Designing an antibody Fv against a CENP-V/GFA domain-containing protein

The target is a CENP-V/GFA domain-containing protein from Sphingomonadales.

Target sequence: MTSRIAHCHCRQLQITTSGEPYAVVMCHCRGCQQRTGAPFGVGAYFKLSDYKIAGKSNPYVRTGASGSPFENRFCPDCGTTVYWLTPFHPDGIGIATGCFEGDDLPAPSRSVWESERHQWVDVPAKDRWLEGRGGAKVAE

Starting Fv, numbered sequentially along each chain: VH: QVQLVQSGAEVKKPGSSVKVSCKASGYTFTDSSMHWVRQAPGQGLEWIGVISPSRDDTAYNQKFKGRATITADKSTSTAYMELSSLRSEDTAVYYCARATWIIAGFALVTDVWGQGTLVTVSS VL: QIQLTQSPSSLSASVGDRVTITCSASSSVEYLYWYQQKPGKAPKAWIYKASNLESGVPSRFSGSGSGTDYTLTISSLQPEDFATYYCQQRYVPRLTFGGGTKVEIK

Folding the sequences together gives this model.
């Protein structure tokens, strides 16, 4: 069973995971762009049995592109957003893939909000959506 | 209206097991997680664990490792908590509680609780 | 892992009194919640995110605090306020409760 560690810059906020994430999602919405300071964000989602969180976090709750809340959790000491809670994944958490040590996470299987995608960003996922899940798909 | 209705009180002998049910109505069962919390006589609230019915996925308080089993039946919108190897200190009222988002405050809250199930473990 | 310590464990007060209950966390919490529980009844959600009253909660109740130190205040105690109050924090996926503060009539 694969074990991984995600953490903030200062390592105060850490998440130990076991096994593989059940989803890895690339999101192009404005909220994810602002969260990362990059043209997209990527989250790995883990179920209740597969993660353990240690350290302090502060919340920042935003309204996602679909209107649902996203409760971002950032390290109060260094500012890194490590994980988030959302009604879209009521039984799991999203962990910022850039916070993981190593490079062995699966590639994104889903890409959402491609209506906001920067034209120079290539998408490796086959399940591609112009908006959130259930909306229009990207034809390919 | 959201309701959680629990099974009735039980009297058990040490070493046996108990399974408490919690039937949910008034919401989509798979959209929320269900927590189990107990309260010994004259004592505070103690978290046992949580289930996500949509994935049949659980997390537990380490104190109950190997003794507590939380399950859900999506077809009947019912969660269950089974506690094995009972001792007298397991005498408590056992509650189920739904966790959901409060839209106005963007907060995840255990907002609806079952009526409680008294489990008495007599020596 | 995170402990919540409530103080006092019990208090006796008269109708009309100002009552203050404290909750201290062993480390900073995600958000602090308060529950009211009357004898023989399940807890009721009372205050969420430290200071926001649940629907139907009288305005004589207030909550404050941040980081590790939180308070619940009743500005003028009423007969229906005699209950046990619990603080609770969520440290995903776990819930952690304080030991409770019992408010009794003098």
């Amino acid at each position: 069973m694969t074990s991984r560690i995600a953490h903030c810059h200062c390592r105060q906020l850490q998440i130990t995971t076991s096994g593989e994430p059940y989803a890895v999602v690339m999101c192009h919405c404005r909220g994810c762009q602002q969260r990362t300071g990059a043209p997209f964000g990527v989250g790995a989602y883990f179920k209740l049995s597969d993660y353990k969180i240690a350290g302090k976090s502060n919340p920042y709750v935003r309204t996602g592109a679909s209107g649902s809340p996203f409760e971002n959790r950032f390290c109060p000491d260094c500012g890194t957003t490590v994980y988030w809670l959302t009604p879209f994944h009521p039984d799991g958490i999203g962990i910022a893939t850039g916070c993981f040590e190593g490079d062995d996470l699966p590639a994104p299987s889903r890409s959402v909000w491609e209506s906001e995608r920067h034209q120079w960003v290539d998408v490796p996922a086959k399940d591609r959506w112009l908006e959130g899940r259930g909306g229009a798909k990207v034809a390919e | 209206q959201v309701q959680l209705v629990q099974s009735g009180a039980e009297v058990k002998k040490p070493g046996s097991s108990v399974k408490v049910s919690c039937k949910a109505s008034g919401y989509t069962f798979t959209d929320s997680s269900m927590h189990w919390v107990r309260q010994a006589p004259g004592q505070g609230l103690e978290w046992i664990g949580v289930i996500s019915p949509s994935r049949d996925d659980t997390a537990y308080n380490q104190k109950f490792k190997g003794r507590a089993t939380i399950t859900a039946d999506k077809s009947t919108s019912t969660a269950y908590m089974e506690l094995s190897s009972l001792r007298s200190e397991d005498t408590a009222v056992y509650y189920c509680a739904r966790a959901t988002w409060i839209i106005a405050g963007f907060a995840l809250v255990t907002d609806v609780w079952g009526q409680g199930t008294l489990v008495t473990v007599s020596s | 892992q995170i402990q919540l310590t409530q103080s006092p464990s019990s208090l006796s007060a008269s109708v009309g009194d100002r009552v203050t209950i404290t909750c201290s966390a062993s480390s900073s919490v995600e958000y602090l919640y308060w529950y009211q529980q009357k004898p023989g009844k399940a807890p009721k959600a009372w205050i969420y995110k430290a200071s926001n009253l649940e629907s139907g909660v009288p305005s004589r109740f207030s909550g404050s605090g941040s980081g590790t130190d939180y308070t619940l205040t009743i500005s003028s105690l009423q007969p229906e306020d005699f209950a046990t109050y619990y603080c609770q924090q969520r440290y995903v996926p776990r819930l952690t409760f304080g030991g409770g503060t019992k408010v009794e009539i003098k």

All structures and binding effects described here are computed rather than measured.

Round 1 puts asparagine in place of VH Arg55 and threonine in place of VL Ser28. In the starting design, our first template, the arginine rests against target Tyr22 and the serine against target Lys56. The edits leave the predicted hold on the target far looser. No reliable bound structure emerges, so we cannot tell which is responsible, although asparagine may be too short to reach the tyrosine ring. The template stays.

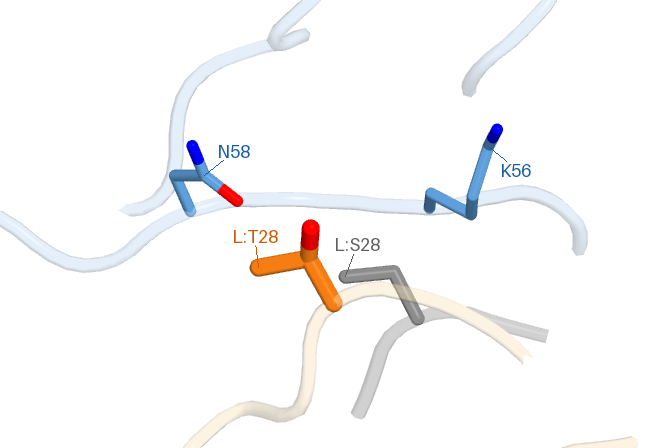
Threonine in place of VL Ser28 near target Lys56 and Asn58, with the old side chain gray, the new one orange and the target's residues blue. In every panel, a dashed line is a polar contact in that particular model; the text counts only contacts that most of the models share.

Round 2 tries isoleucine in place of VH Asp57 and aspartate in place of VL Arg90. VH Asp57 lies against target Lys47 and Leu48, hydrogen bonding to the backbone of Leu48 and Ser49 and to the Ser49 side chain. VL Arg90 forms a salt bridge with target Glu71, though it also sits near target Arg73. The computed call on binding is strongly unfavorable, and the template is unchanged. The new contacts are uncertain, but an isoleucine side chain cannot hydrogen bond, and the new aspartate would probably repel the glutamate.

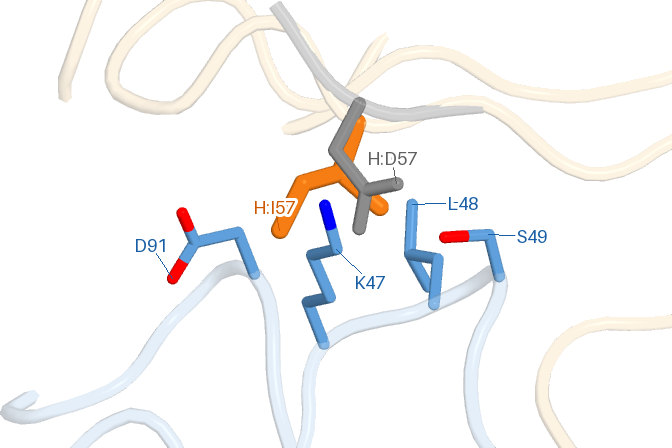
Isoleucine in place of VH Asp57, overlaid on the template's pose, with target Lys47, Leu48, Ser49 and Asp91.

Round 3 brings proline in place of VH Trp101 and valine in place of VL Ser28. The tryptophan, in CDR-H3, covers target Pro69, Leu85, Thr86 and Pro87, while the serine meets target Lys56. Were the binder to take on these edits, the expected result would be a large loss of binding. The variant cannot be placed with confidence and is dropped. Proline offers much less surface and may bend the loop, though the valine could also contribute.

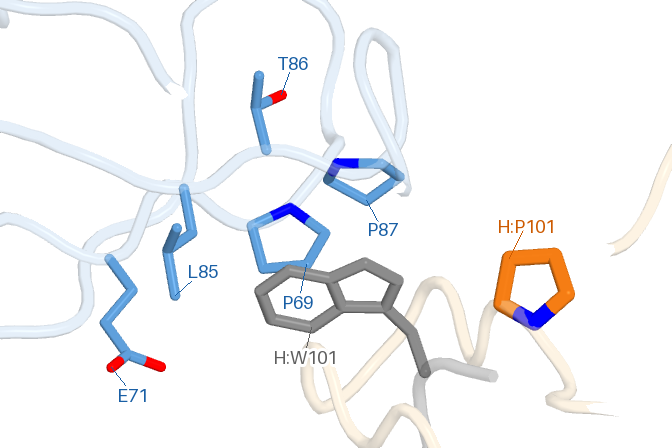
Proline in place of VH Trp101, with target Pro69, Leu85, Thr86 and Pro87.

Round 4 changes CDR-L3: histidine in place of VL Val92 and tyrosine in place of VL Pro93. Both old residues touch target Tyr51, and the valine also reaches target Leu85. The predicted outcome for binding is an improvement, and this variant becomes the template. The histidine keeps the valine's partners, hydrogen bonds to target Tyr51 and adds target Ile53. The tyrosine spreads across target Leu48, Leu85, Asp91 and Gly92, bonding to the Gly92 backbone. Together, these polar rings seem to outweigh the contacts that VH Val50 and VL Ser28 give up.

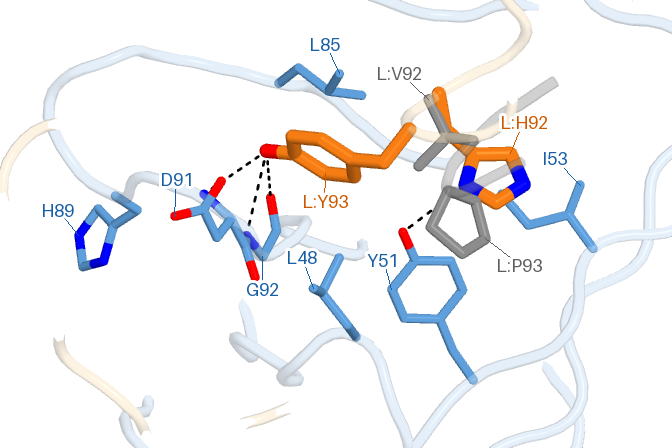
Histidine in place of VL Val92 and tyrosine in place of VL Pro93, with target Leu48, Tyr51, Ile53, Leu85, Asp91 and Gly92.

Round 5 places glutamine at VH Trp101 and tyrosine at VH Phe106. The tryptophan covers the patch around target Leu85 and Pro87, and the phenylalanine lies on target Val61 and Pro69. The pair leaves the modelled grip much weaker than the template's and is set aside. There is no dependable geometry to inspect. Glutamine may be too polar for this largely nonpolar patch, or the added hydroxyl may lack room.

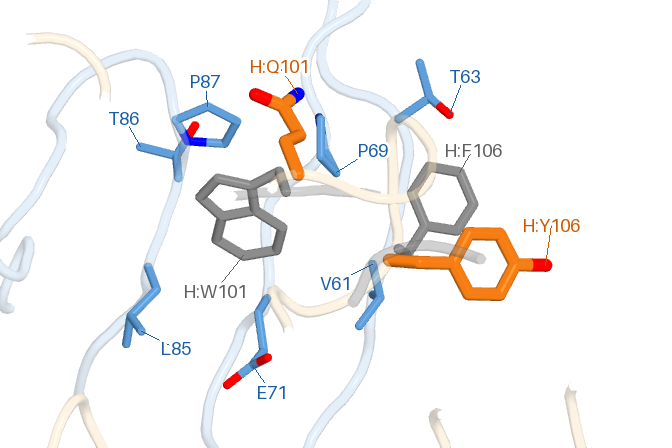
Glutamine in place of VH Trp101 and tyrosine in place of VH Phe106, overlaid on the template's pose, with target Val61, Pro69, Leu85 and Pro87.

Round 6 tests methionine in place of VH Ser32, which only grazes target Asp91, and arginine in place of VH Phe106, the partner of target Val61 and Pro69. Evaluated for predicted binding, the pair is strongly unfavorable, so the template holds. No trustworthy complex results. A charge against valine and proline is a plausible cost, though we cannot separate it from the methionine's effect.

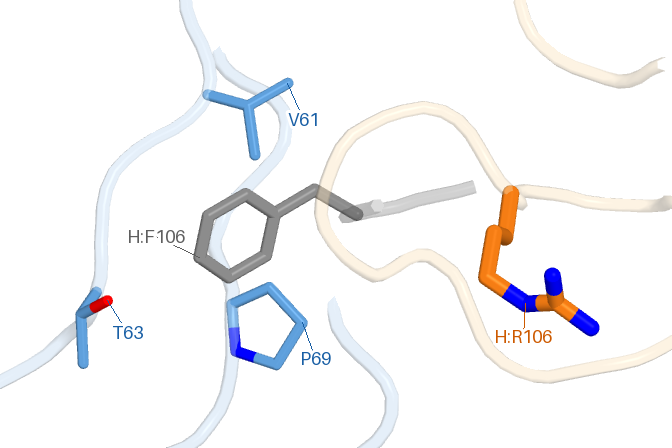
Arginine in place of VH Phe106, overlaid on the template's pose, with target Val61, Thr63 and Pro69.

Round 7 puts glycine in place of VH Ser33 and isoleucine in place of VH Ser52. Both serines hydrogen bond to target Asp91. Were the binder to adopt these edits, predicted binding would fall sharply, and neither is kept. The bound arrangement is unresolved, but removing both hydroxyls may leave the carboxylate short of partners, and isoleucine may crowd it.

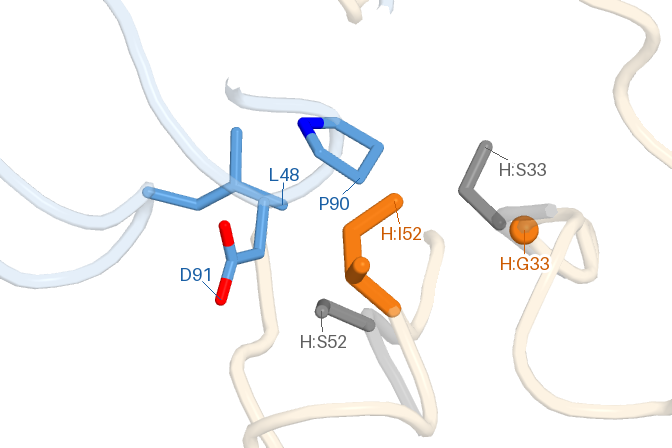
Glycine in place of VH Ser33 and isoleucine in place of VH Ser52, with target Leu48, Pro90 and Asp91.

Round 8 introduces asparagine in place of both VH Ser52 and VL Glu30. The serine bonds to target Asp91, and the glutamate now lies against target Asn58 and Pro59. The computed outcome is a steep decline in binding, and the template stands. VH Asn52 still touches the aspartate but without the hydrogen bond, VL Asn30 keeps only the proline, and VH Trp101 loses target Thr86. Along with round 7, this suggests that the serine's bond matters, although neither round isolates it.

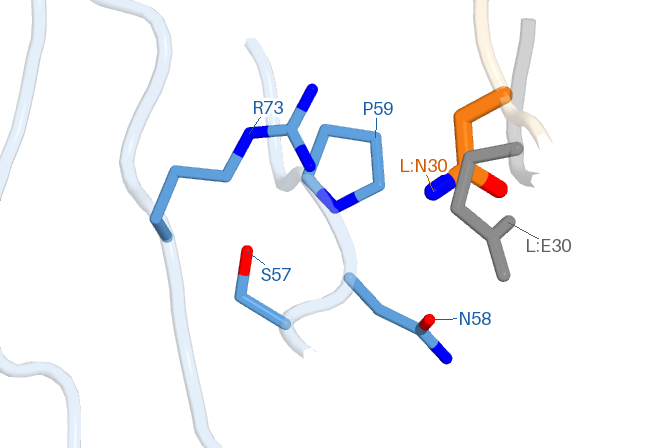
Asparagine in place of VL Glu30, with target Ser57, Asn58, Pro59 and Arg73.

Round 9 tries phenylalanine in place of VH Ile51, which just brushes target Leu48, and tryptophan in place of VH Arg55, which leans on target Tyr22. The edits leave the predicted hold far looser and are discarded. Without a credible bound model, we can only suspect that these bulky rings distort or crowd CDR-H2.

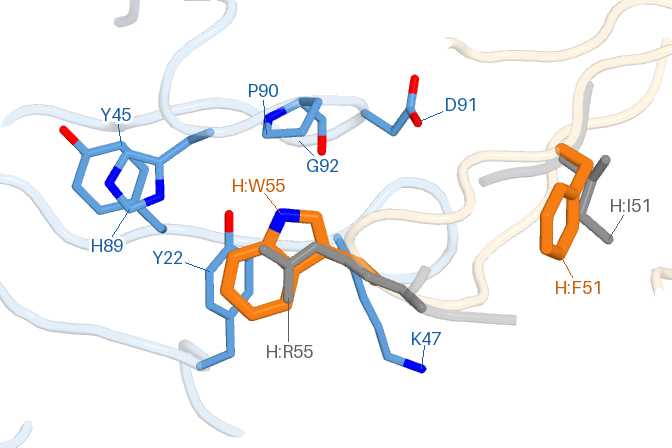
Phenylalanine in place of VH Ile51 and tryptophan in place of VH Arg55, overlaid on the template's pose, with target Tyr22, Tyr45, Lys47 and Asp91.

Round 10 makes a single edit, phenylalanine in place of VL His92. The histidine sits among target Tyr51, Ile53 and Leu85 and hydrogen bonds to the tyrosine. The computed verdict on binding is strongly unfavorable, so histidine stays. The variant has no reliable placement, but here the loss belongs to one edit. Phenylalanine is somewhat larger and cannot make that bond, which suggests that the site needs a compact ring with a polar atom.

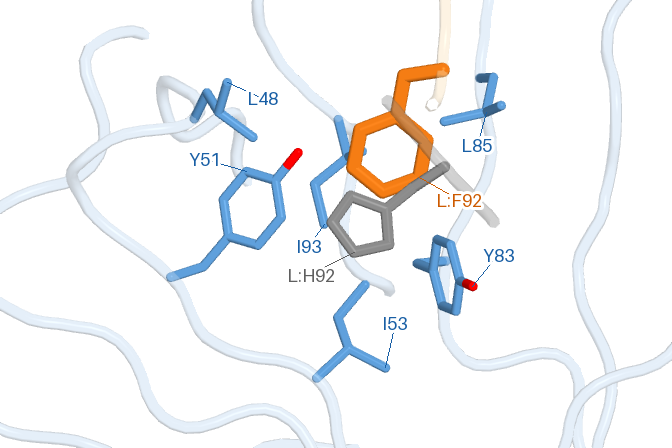
Phenylalanine in place of VL His92, with target Tyr51, Ile53, Tyr83 and Leu85.

Round 11 brings phenylalanine in place of VH Asp31, which skims target Pro90, and asparagine in place of VH Pro53, which has no consistent target contact. Were the binder to accept them, the expected result would be a loss of binding, so the template remains. Neither new residue steadily meets the target, yet VH Asp57 loses its packing and side-chain hydrogen bond with target Ser49. The effect may be indirect, through loop shape.

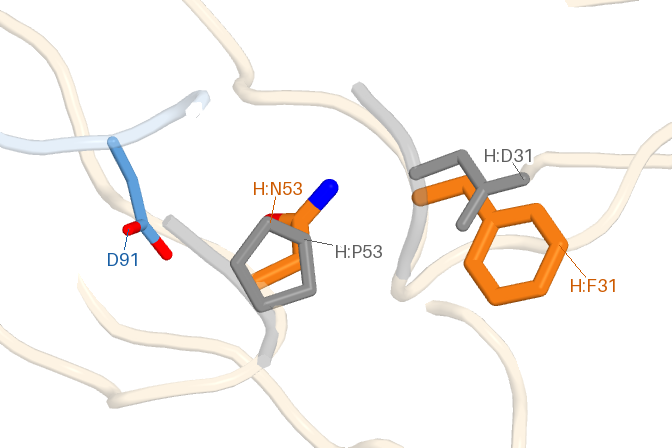
Phenylalanine in place of VH Asp31 and asparagine in place of VH Pro53, with target Asp91.

Round 12 makes one change in CDR-H1: methionine in place of VH Ser33, a hydrogen bond partner of target Asp91. The predicted outcome is better binding, and the variant becomes the template. Methionine gives up the bond and lies against target Leu48 and Asp91. Nonpolar packing seems worth more here than the hydroxyl, perhaps because VH Ser52 can still satisfy the aspartate.

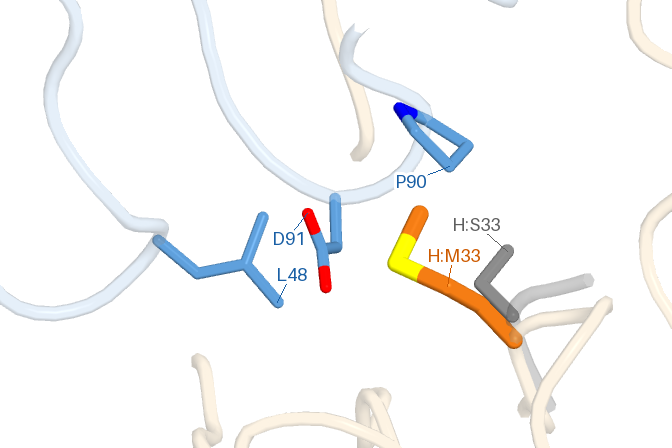
Methionine in place of VH Ser33, with target Leu48, Pro90 and Asp91.

Round 13 puts arginine in place of VH Ser54, now only in glancing contact with target Asp91, and histidine in place of VL Tyr31, which rests on target Pro59 and Glu71. The edits leave the modelled hold about as it was, and the template is retained. The arginine touches target Pro90 and forms a salt bridge with target Asp91, while the histidine hydrogen bonds to target Glu71. However, the tyrosine's packing disappears, VH Trp101 loses target Pro69, and VL Tyr91 loses a bond to the backbone of target Ser57. Gains and losses plausibly cancel.

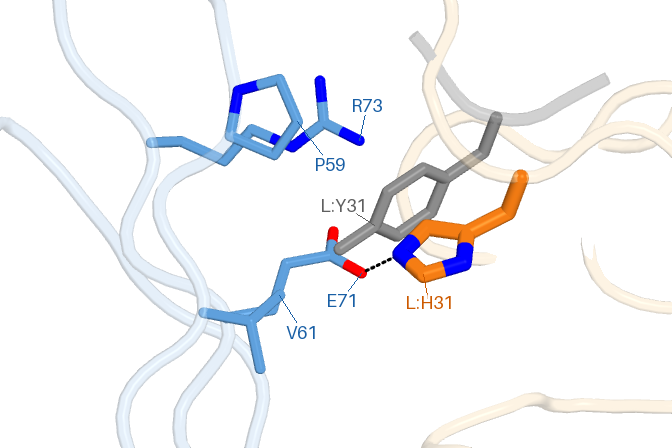
Histidine in place of VL Tyr31, with target Pro59, Val61, Glu71 and Arg73.

Round 14 tests tyrosine in place of VH Arg55 and leucine in place of VL Tyr91. In this template the arginine touches target Tyr22 and forms a salt bridge with target Asp91. VL Tyr91 contacts target Ile53, Ser57 and Arg73, hydrogen bonding to Ser57 and the Gly55 backbone. The computed call on binding is strongly unfavorable, and neither edit is carried forward. The binder shifts, VH Tyr55 meets target Phe88, the leucine finds no steady partner, and VH Asp57 loses its salt bridge with target Lys47. Losing polar anchors on both chains is the likely cause.

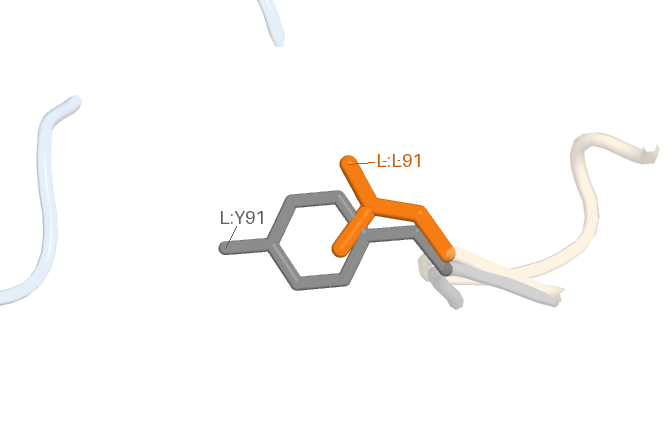
Leucine in place of VL Tyr91, with the template overlaid on the new pose and no target residue near enough to draw.

Round 15 tries tyrosine in place of VH Thr58, at the fringe of target Leu48 and Ser49, and tryptophan in place of VL His92, which bonds to target Tyr51 beside Ile53 and Leu85. Were the binder to take these on, predicted binding would be far weaker, so the template stays. The new tyrosine remains peripheral. The tryptophan touches target Tyr51 and Ile53 but lacks the hydrogen bond and the Leu85 contact, and the salt bridge from VH Asp57 to target Lys47 breaks. As in round 10, a larger ring seems a poor substitute for histidine, though the VH edit may share the cost.

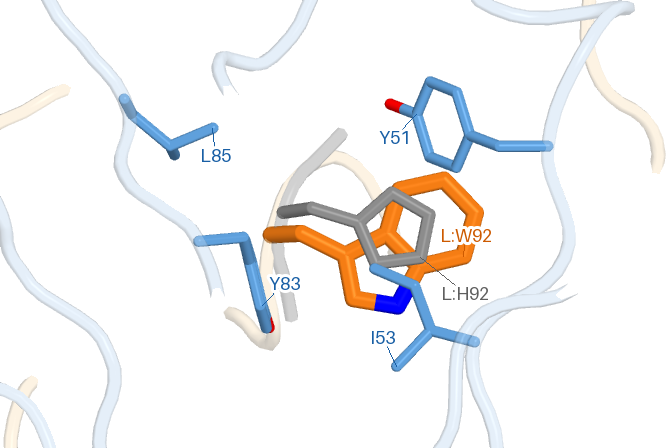
Tryptophan in place of VL His92, with target Tyr51, Ile53, Tyr83 and Leu85.

Round 16 introduces isoleucine in place of VH Met33, which contacts target Leu48 and Asp91, and valine in place of VH Phe106, which contacts target Val61 and Pro69. The computed outcome for binding is an improvement, and both edits enter the template. The isoleucine keeps only the aspartate contact. The valine retains the ring's partners and adds target Thr63, Phe70 and Glu71, while VH Trp101 trades target Pro69 for Pro90. A smaller side chain may let CDR-H3 settle closer, but the credit belongs to the pair.

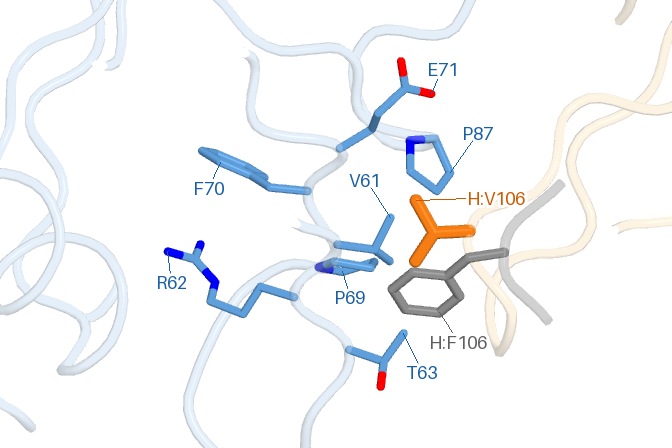
Valine in place of VH Phe106, with target Val61, Thr63, Pro69, Phe70 and Glu71.

This template is the best design overall and is predicted to bind far better than the start, with a confidently modelled interface. It carries VH Ile33, VH Val106, VL His92 and VL Tyr93.

Final design: VH: QVQLVQSGAEVKKPGSSVKVSCKASGYTFTDSIMHWVRQAPGQGLEWIGVISPSRDDTAYNQKFKGRATITADKSTSTAYMELSSLRSEDTAVYYCARATWIIAGVALVTDVWGQGTLVTVSS VL: QIQLTQSPSSLSASVGDRVTITCSASSSVEYLYWYQQKPGKAPKAWIYKASNLESGVPSRFSGSGSGTDYTLTISSLQPEDFATYYCQQRYHYRLTFGGGTKVEIK

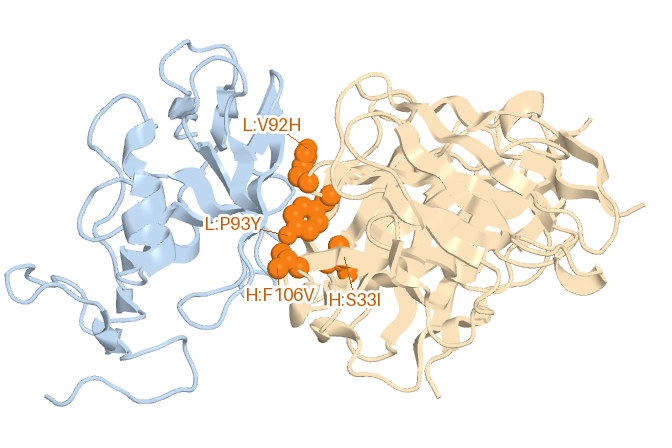
The whole final complex, with the target pale blue, the binder pale orange and the side chains that differ from the start as orange spheres.

What does this target want from a binder? In VH, the predictions favor nonpolar packing beside well-placed polar groups. VH Trp101 supplies a broad ring over target Leu85 to Pro87 and Pro90, and VH Val106 a compact hydrophobic group by target Val61 and Pro69. Around target Asp91, they favor a small hydrogen bond donor at VH 52, a long positive side chain at VH 55 and an aliphatic one at VH 33. An aspartate at VH 57 engages target Lys47 to Ser49.

In VL, the predictions favor a CDR-L3 that both packs and makes polar contacts: VL Arg90 opposite target Glu71, VL Tyr91 bonded to target Ser57 and Tyr83, VL His92 bonded to target Tyr51, and VL Tyr93 bonded to the backbone of target Pro90 and Gly92. They argue most directly against a larger, less polar ring at VL 92. From paired edits, they also discourage removing VH Trp101, putting a charge at VH 106, reversing the charge at VL 90, and replacing the polar anchors at VH 52, 55 and 57 or VL 91.